# Shaping a minibinder against a bacterial dehydratase

The target is 3-hydroxyacyl-[acyl-carrier-protein] dehydratase, an enzyme of bacterial fatty acid synthesis. The site consists of several β-strands and their neighboring loops, and the binder is a helical protein of 92 residues.

Target sequence: MTDNSFNPYASLPLQLDDIKKLLPHREPFLFVDVIEQLTEEYVSGYRDIREDEYFFKGHFPGNPVMPGVLMVEALAQTLGVMVLSTATHRGKIGFFASIDKVKFRGIVRPGSRIHLEAKKVKERKSFFSGTGKVTVDGKVVCEAELMLATM

Starting binder: SMYGDVFNAFNDDYSEEVQLASIRALARTLYERRGMTEEEAYDAIVKLAKNFLDFFYPDDEEGEKIKKRRLKKLKKIIKKGVKQFYKEVKNQ

Backbone model:
């Protein structure tokens, strides 16, 4: 159930409970802690990558590193916040239509804060494309092009 | 799944089998999240297919011909995939 009285643009920074009003994702598959900036064309936030994250148990024993696919998932959820915050898309089901030009440029280890940002490129009817970038300590560790659809 | 389902359903570079699997996943989401009937899911997925084509093809005369041809083919595949999913629901 979406809370239509909630105005994300007036509630920055968005905390986890606010993000849950926009996204259907829940622990352990929620990869955005805070949204710091939010417009119809731009979104940024962060996720603290803790020592006790479930995915470190298997990736890799004795050598914990964040899986690259989960960095892309974090970008997708961040873009999802931007799309589902608009009146046009609010309350709809979001689908990720494609992910392109993924580049992994750095390793993310336990204890890192990943900074997440996404930028709108094109929107037409129920389809939305954007670029995403993950940084740690000012250095890009992941970038991707993403496309969403809503229904 | 959040990745690829829409693109796989409507891109003619993929086999019918891949398209059908993606359409069943879309129908499952609409059923589970919105309680949609077979007819409602069909209509929603057709609307999504129209919007997909509008995103990738221009509105000029040539683009409209391609979109019309593609949509006619997609409606057949969407109907088949939605029917497959709802048959599974009835058989539970």
């Amino acid at each position: 159930m979406t809370d239509n009285s909630f105005n994300p643009y007036a509630s920055l920074p968005l905390q986890l409970d606010d993000i849950k009003k926009l996204l259907p994702h829940r622990e352990p598959f929620l990869f955005v802690d805070v949204i710091e900036q939010l417009t119809e064309e731009y979104v940024s936030g962060y996720r603290d990558i803790r020592e006790d994250e479930y995915f470190f148990k298997g990736h890799f024993p004795g050598n914990p590193v964040m899986p690259g696919v989960l960095m892309v998932e974090a970008l997708a959820q961040t873009l999802g916040v931007m799309v589902l915050s608009t009146a046009t898309h609010r309350g709809k089901i979001g689908f990720f239509a494609s992910i392109d030009k993924v580049k992994f440029r750095g390793i993310v280890r336990p204890g890192s804060r990943i900074h997440l940002e996404a930028k709108k490129v094109k929107e037409r009817k129920s389809f939305f494309s954007g670029t995403g970038k993950v940084t740690v300590d000012g250095k890009v560790v992941c970038e991707a092009e993403l496309m969403l659809a809503t229904m | 799944s959040m990745y690829g389902d829409v693109f796989n359903a409507f891109n003619d570079d993929y086999s019918e089998e891949v398209q059908l699997a993606s359409i069943r996943a879309l129908a499952r989401t609409l059923y589970e999240r919105r309680g949609m009937t077979e007819e409602e899911a069909y209509d929603a997925i057709v609307k999504l297919a129209k919007n997909f084509l509008d995103f990738f093809y221009p509105d000029d005369e040539e683009g409209e011909k391609i979109k019309k041809r593609r949509l006619k083919k997609l409606k057949k595949i969407i109907k088949k995939g939605v029917k497959q999913f709802y048959k599974e629901v009835k058989n539970q």

All structures and binding effects described here come from prediction, and none has been measured. Each variant is made from the best design so far and compared with it. Mutated positions always belong to the binder.

## 1. Positions 44, 48 and 59

Changing A to K at position 44, L to V at 48 and D to R at 59 is predicted to weaken binding greatly. The variant cannot be placed reliably on the target. Originally, binder A44 grazes target M151, L48 lies against target F127 and M151, and D59 forms a salt bridge with target R124. A shortened hydrophobic side chain and a reversed charge are both plausible causes.

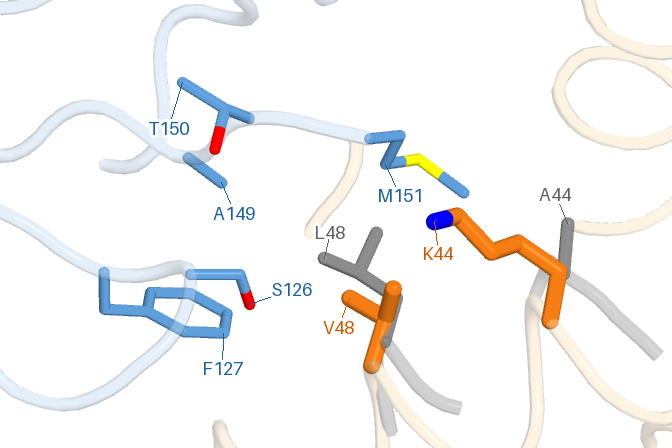
L to V at 48 and A to K at 44 near target F127 and M151, with old side chains gray, new ones orange and target residues blue. Dashes in these pictures mark polar contacts in a single prediction; the text follows the consensus of the predictions, so the two can differ.

## 2. Position 51

With N to D at position 51, in helix 3, the design is predicted to bind more tightly. Both side chains rest against target K125, S126 and F127 and hydrogen-bond to S126. Aspartate adds negative charge in nearly the same shape, which probably suits this lysine-bearing loop. Binder V6 also gains contact with target A149. The mutation is carried forward.

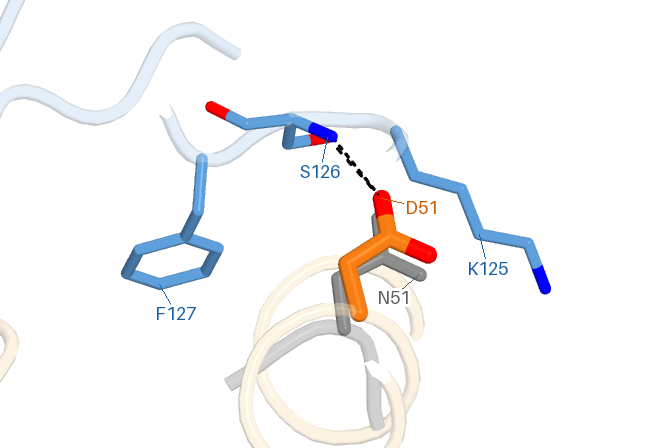
N to D at 51 beside target K125, S126 and F127.

## 3. Positions 3 and 57

Y to F at position 3 and Y to P at 57 leave predicted binding about the same. Without its hydroxyl, binder residue 3 gives up a hydrogen bond to target E73 but spreads over target H25, G94, F95, F96 and L148. Loop residue 57 remains peripheral, while binder D59 loses its salt bridge to target R124. Gains and losses may cancel, and neither mutation is kept.

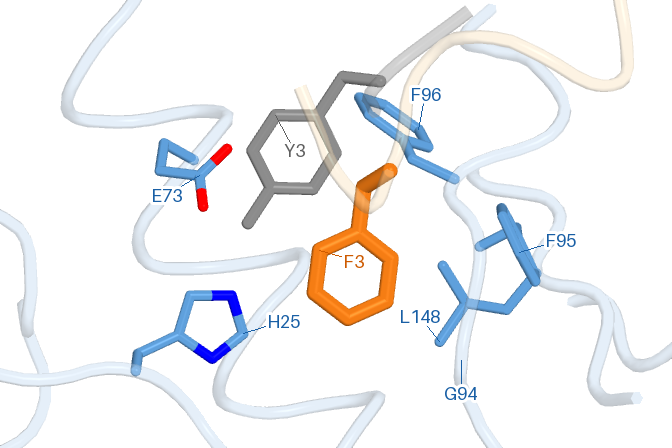
Y to F at 3 among target E73, F95 and F96, with the old binder laid onto the new pose.

## 4. Positions 3, 26 and 55

The combination of Y to F at position 3, L to I at 26 and F to L at 55 is predicted to weaken binding. Binder F3 touches only target F96, and I26 keeps target F95 while adding M151. In helix 3, L55 retains target R124, F127 and M147 but loses the packing and backbone hydrogen bond that phenylalanine makes with target K122. Losing the broad ring is a reasonable, though unisolated, explanation.

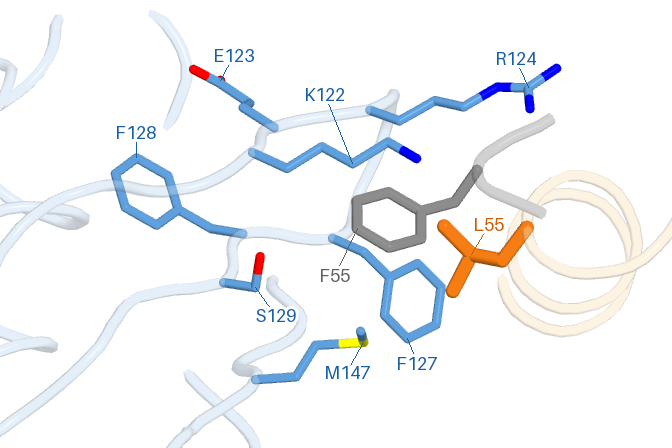
F to L at 55 near target K122, R124, F127 and M147.

## 5. Positions 2, 7 and 52

A variant with M to R at position 2, F to D at 7 and F to Y at 52 is predicted to bind more tightly. Binder residue 2 leaves target F95 to hover near S98, I99 and D100. Residue 7, previously marginal, now touches target S98 and forms a backbone hydrogen bond with A97, while binder G4 loses its own with target F96. Residue 52 stays on target F127. The N-terminal segment seems to settle differently along the strand, though no single mutation can take the credit. All three are kept.

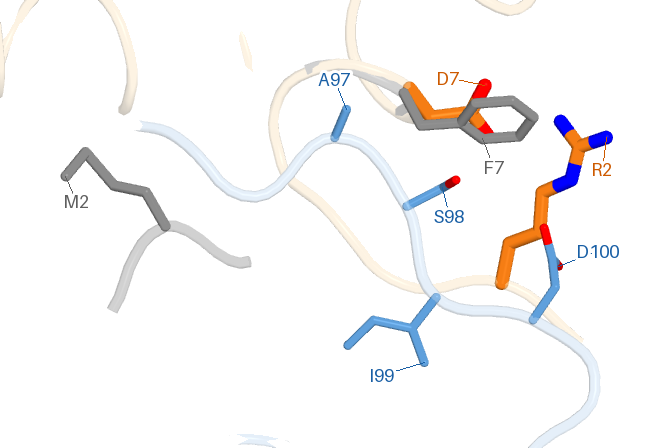
M to R at 2 and F to D at 7 along target A97 to D100, with the old binder laid onto the new pose.

## 6. Positions 6, 26 and 54

V to K at position 6, L to W at 26 and D to Y at 54 are predicted to weaken binding severely, leaving no dependable docked structure. Binder V6 ordinarily sits among target F95, A97 and F127, L26 covers target F95, and D54 pairs with target K125. Charge in a nonpolar patch, extra bulk and a missing salt bridge could each contribute.

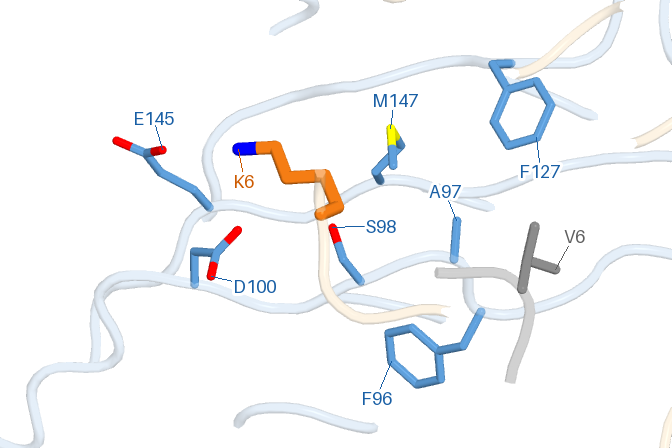
V to K at 6 near target A97 and F127, with the variant laid onto the earlier design's pose.

## 7. Positions 6, 26 and 81

After V to L at position 6, L to I at 26 and G to A at 81, the design is predicted to bind more weakly. Binder L6 keeps valine's partners and adds backbone hydrogen bonds to target F96 and A97. Residue 26 still meets target F95, and residue 81 makes no lasting contact in either form. These contacts do not explain the decline.

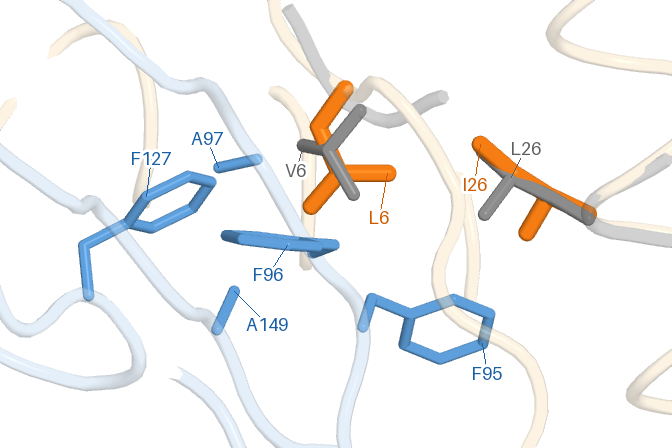
V to L at 6 and L to I at 26 around target F95, A97 and F127.

## 8. Position 2

On its own, R to L at position 2 is predicted to weaken binding. Arginine lies loosely by target S98, I99 and D100, whereas leucine just brushes target F96. A positive charge near D100 may help position the binder's N-terminus even without a firm contact.

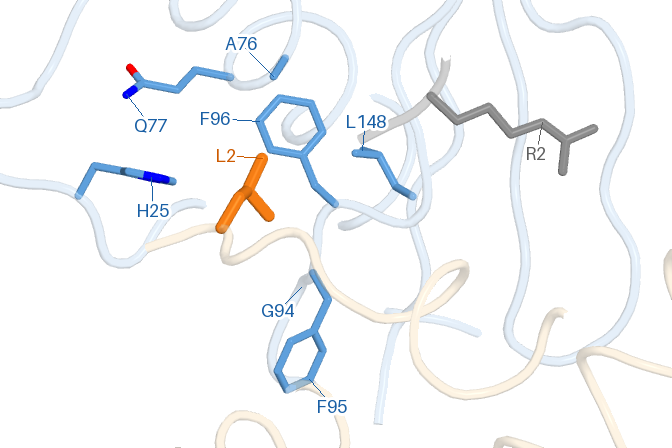
R to L at 2 near target F95 and F96, with the old binder laid onto the new pose.

## 9. Position 6

The single mutation V to W at position 6, in helix 1, is predicted to weaken binding sharply. Valine nestles among target F95, A97 and F127, but tryptophan only skims target A97, S98 and I99. Binder D7 also loses its backbone hydrogen bond to target A97. The large ring apparently cannot fit and displaces the segment.

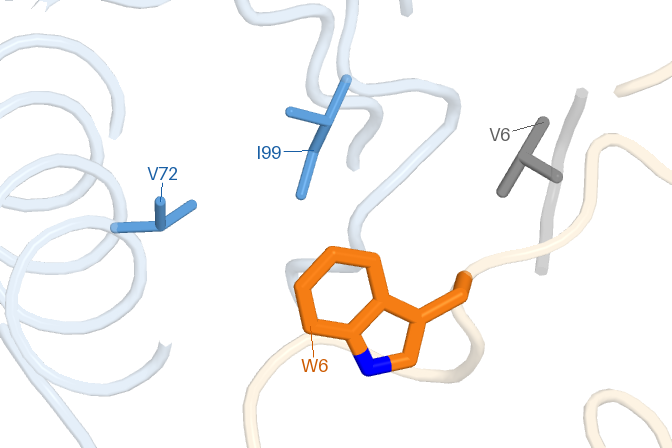
V to W at 6 with target V72 and I99, with the old binder laid onto the new pose.

## 10. Position 30

Predicted binding is essentially unchanged by L to V at position 30, in helix 2. Either side chain touches target M151, which now also meets binder A44 and I45. A smaller hydrophobic residue seems adequate, but the best design so far keeps leucine.

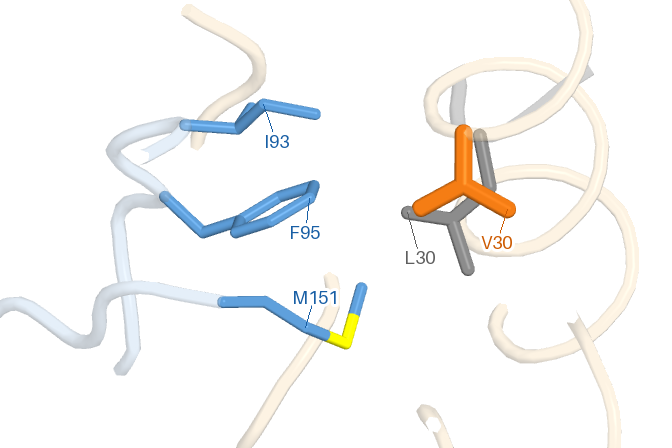
L to V at 30 beside target I93, F95 and M151.

## 11. Positions 30 and 59

With L to E at position 30 and D to E at 59, the binder is predicted to bind far more weakly. Binder E30 still touches target M151, and E59 preserves the salt bridge to target R124. Binder R34 switches its hydrogen bond from the backbone of target G91 to that of M151. The likelier culprit is E30, since a carboxylate gives up favorable hydration when pressed against a nonpolar surface.

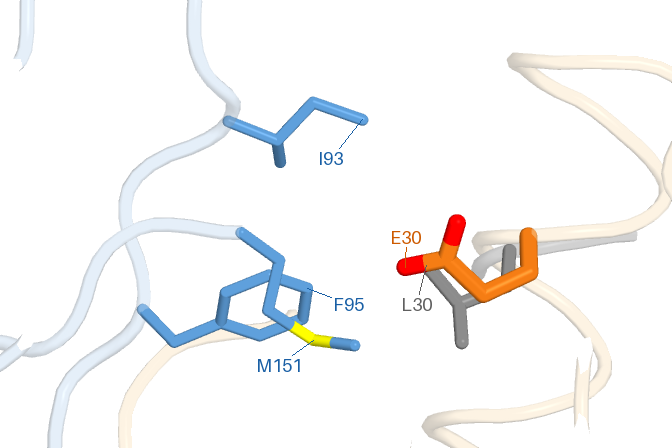
L to E at 30 beside target I93, F95 and M151.

## 12. Positions 2, 7 and 14

Together, R to M at position 2, D to F at 7 and Y to A at 14 are predicted to weaken binding. Binder residue 2 drifts toward target F95 and F96, and residue 7 loses its hold on target A97 and S98. Position 14 has no persistent contact before or after. Two of these mutations restore starting residues, supporting the value of R2 and D7 as a pair.

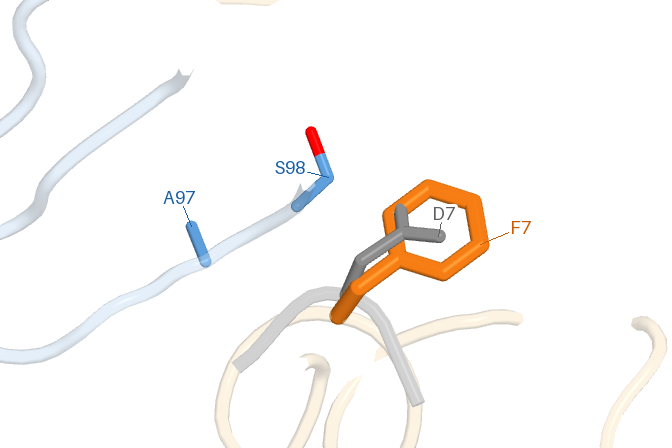
D to F at 7 next to target A97 and S98.

## 13. Positions 3, 33 and 52

Y to R at position 3, R to L at 33 and Y to V at 52 yield a variant predicted to bind much more weakly. Its placement on the target is uncertain. In the best design so far, binder Y3 lies on target I99 and shares a backbone hydrogen bond with it, R33 rests on target I93, and Y52 meets target F127. Replacing two rings and a long side chain may disturb several supports at once.

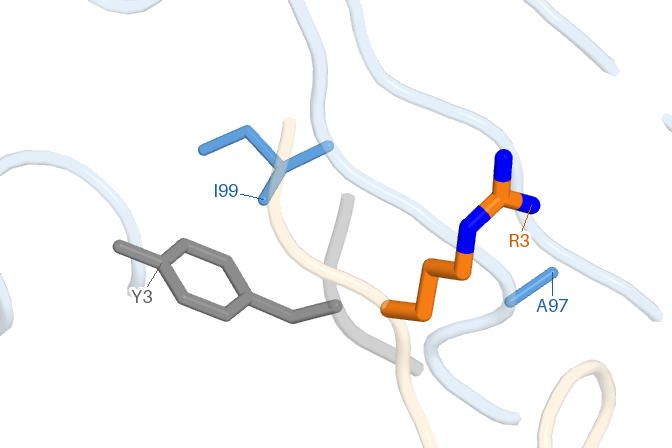
Y to R at 3 near target A97 and I99.

## 14. Positions 26 and 30

Pairing L to I at position 26 with L to V at 30 is predicted to strengthen binding. The partners remain target F95 and M151, respectively, so the contacts offer no clear reason. The β-branched side chains may fit helix 2 more snugly against this patch. Because V30 alone is neutral, I26 probably contributes, perhaps only in combination, and it need not be to blame in variants 4 and 7. Both mutations are carried forward.

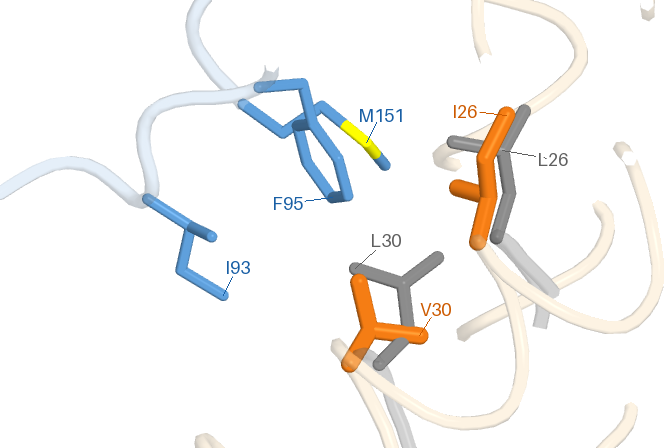
L to I at 26 and L to V at 30 facing target I93, F95 and M151.

## 15. Positions 3, 47 and 51

Introducing Y to R at position 3, K to G at 47 and D to Q at 51 is predicted to weaken binding substantially. Binder R3 makes a backbone hydrogen bond to target I99 but lacks tyrosine's packing there. G47 loses a faint contact with target S126 and may destabilize helix 3. Q51 keeps its hydrogen bonds to target S126 but removes the negative charge beside target K125. Any of these could matter.

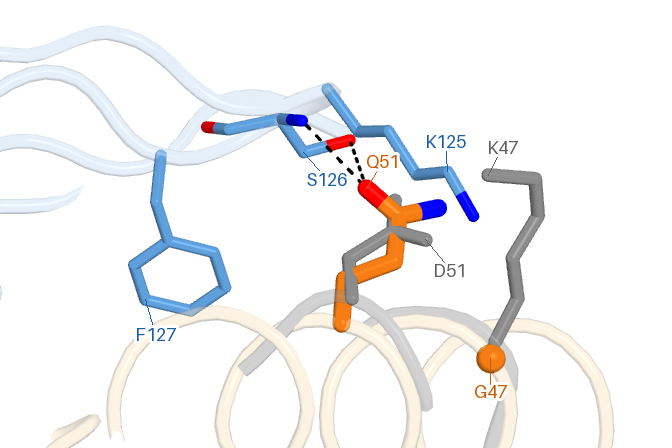
D to Q at 51 and K to G at 47 by target K125, S126 and F127.

## 16. Positions 29, 55 and 56

A design carrying T to R at position 29, F to M at 55 and F to Y at 56 is predicted to bind far more weakly. Binder R29 stays on target F95 and adds a hydrogen bond to the backbone of G94. However, M55 loses contact with target E123 and the backbone hydrogen bond to K122, and Y56 pulls away from target M147. Poorer packing by the two helix 3 residues may outweigh the new bond.

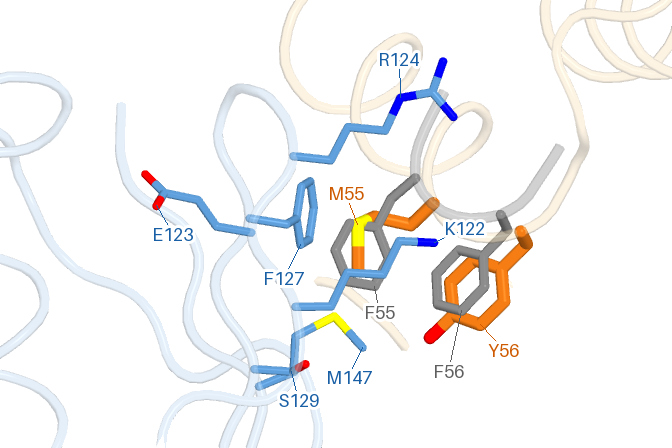
F to M at 55 and F to Y at 56 near target K122, E123 and M147.

## 17. Positions 54 and 55

D to Y at position 54 with F to Y at 55 is predicted to weaken binding. Binder Y54 keeps the backbone hydrogen bond to target R124 and still touches K125, but cannot form a salt bridge. Y55 gains a hydrogen bond to target S129 and loses contact with E123. The added bond may not repay the lost charge pair.

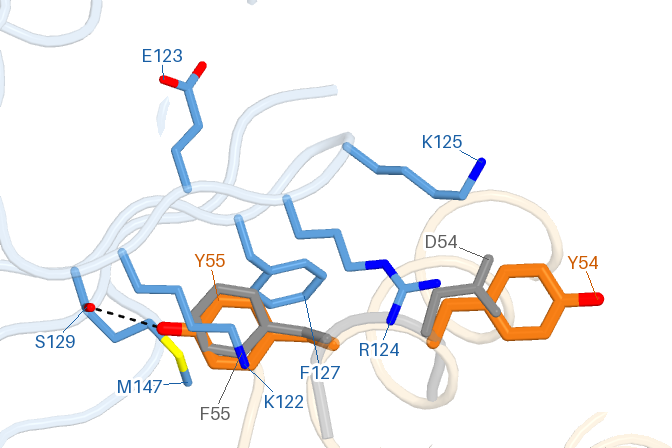
D to Y at 54 and F to Y at 55 among target K122, R124, K125 and S129.

## 18. Positions 1, 6 and 33

The variant with S to A at position 1, V to Y at 6 and R to W at 33 is predicted to bind much more weakly. Binder A1 comes into slight contact with target G94 and F95, and W33 retains target P24 and I93. Y6 keeps target F95 and A97 but trades F127 for A149. As in variant 9, a large ring at position 6 is suspect, though here it is not isolated.

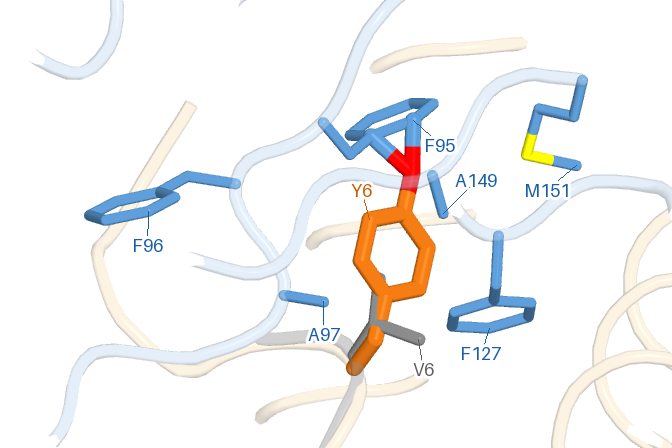
V to Y at 6 among target F95, A97, F127 and A149.

## The final design

Variant 14 is the best overall, with a confidently modelled interface, and is predicted to bind far more tightly than the starting design. It carries R2, D7, I26, V30, D51 and Y52 as its changes.

Final binder: SRYGDVDNAFNDDYSEEVQLASIRAIARTVYERRGMTEEEAYDAIVKLAKDYLDFFYPDDEEGEKIKKRRLKKLKKIIKKGVKQFYKEVKNQ

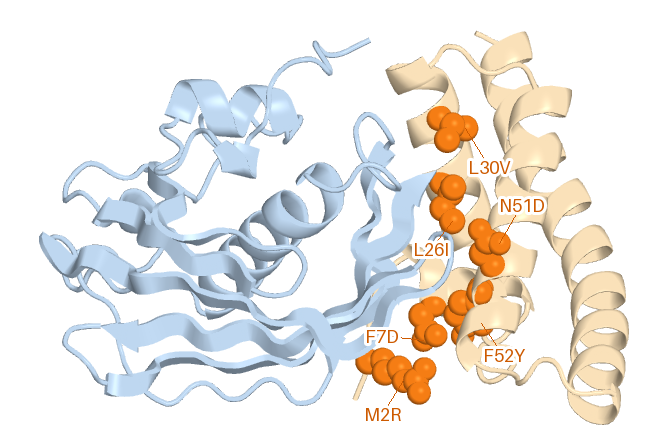
The whole final complex, with the target pale blue, the binder pale orange and the side chains that differ from the start as orange spheres.

## What this target wants from a binder

The predictions favor compact hydrophobic side chains over target F95, A97, F127 and M151: valine at binder position 6, isoleucine at 26 and valine at 30, alongside the original L48. Aromatic Y52, F55 and F56 cover target F127 and M147, with phenylalanine preferred at 55 in every combination tried.

Around the target's basic R124 and K125, the predictions favor aspartates at binder positions 51, 54 and 59, with the cleanest evidence at 51. Binder R2, Y3 and D7 follow the target strand from A97 toward D100, while R33 and R34 rest on target I93.

The clearest thing to avoid is a bulky ring at position 6. Combined mutations also argue against charge at 6 or 30, arginine at 3, and loss of the negative charges facing the basic loop. Added hydrogen bonds do not ensure tighter predicted binding, which appears to depend more on matching shape and charge.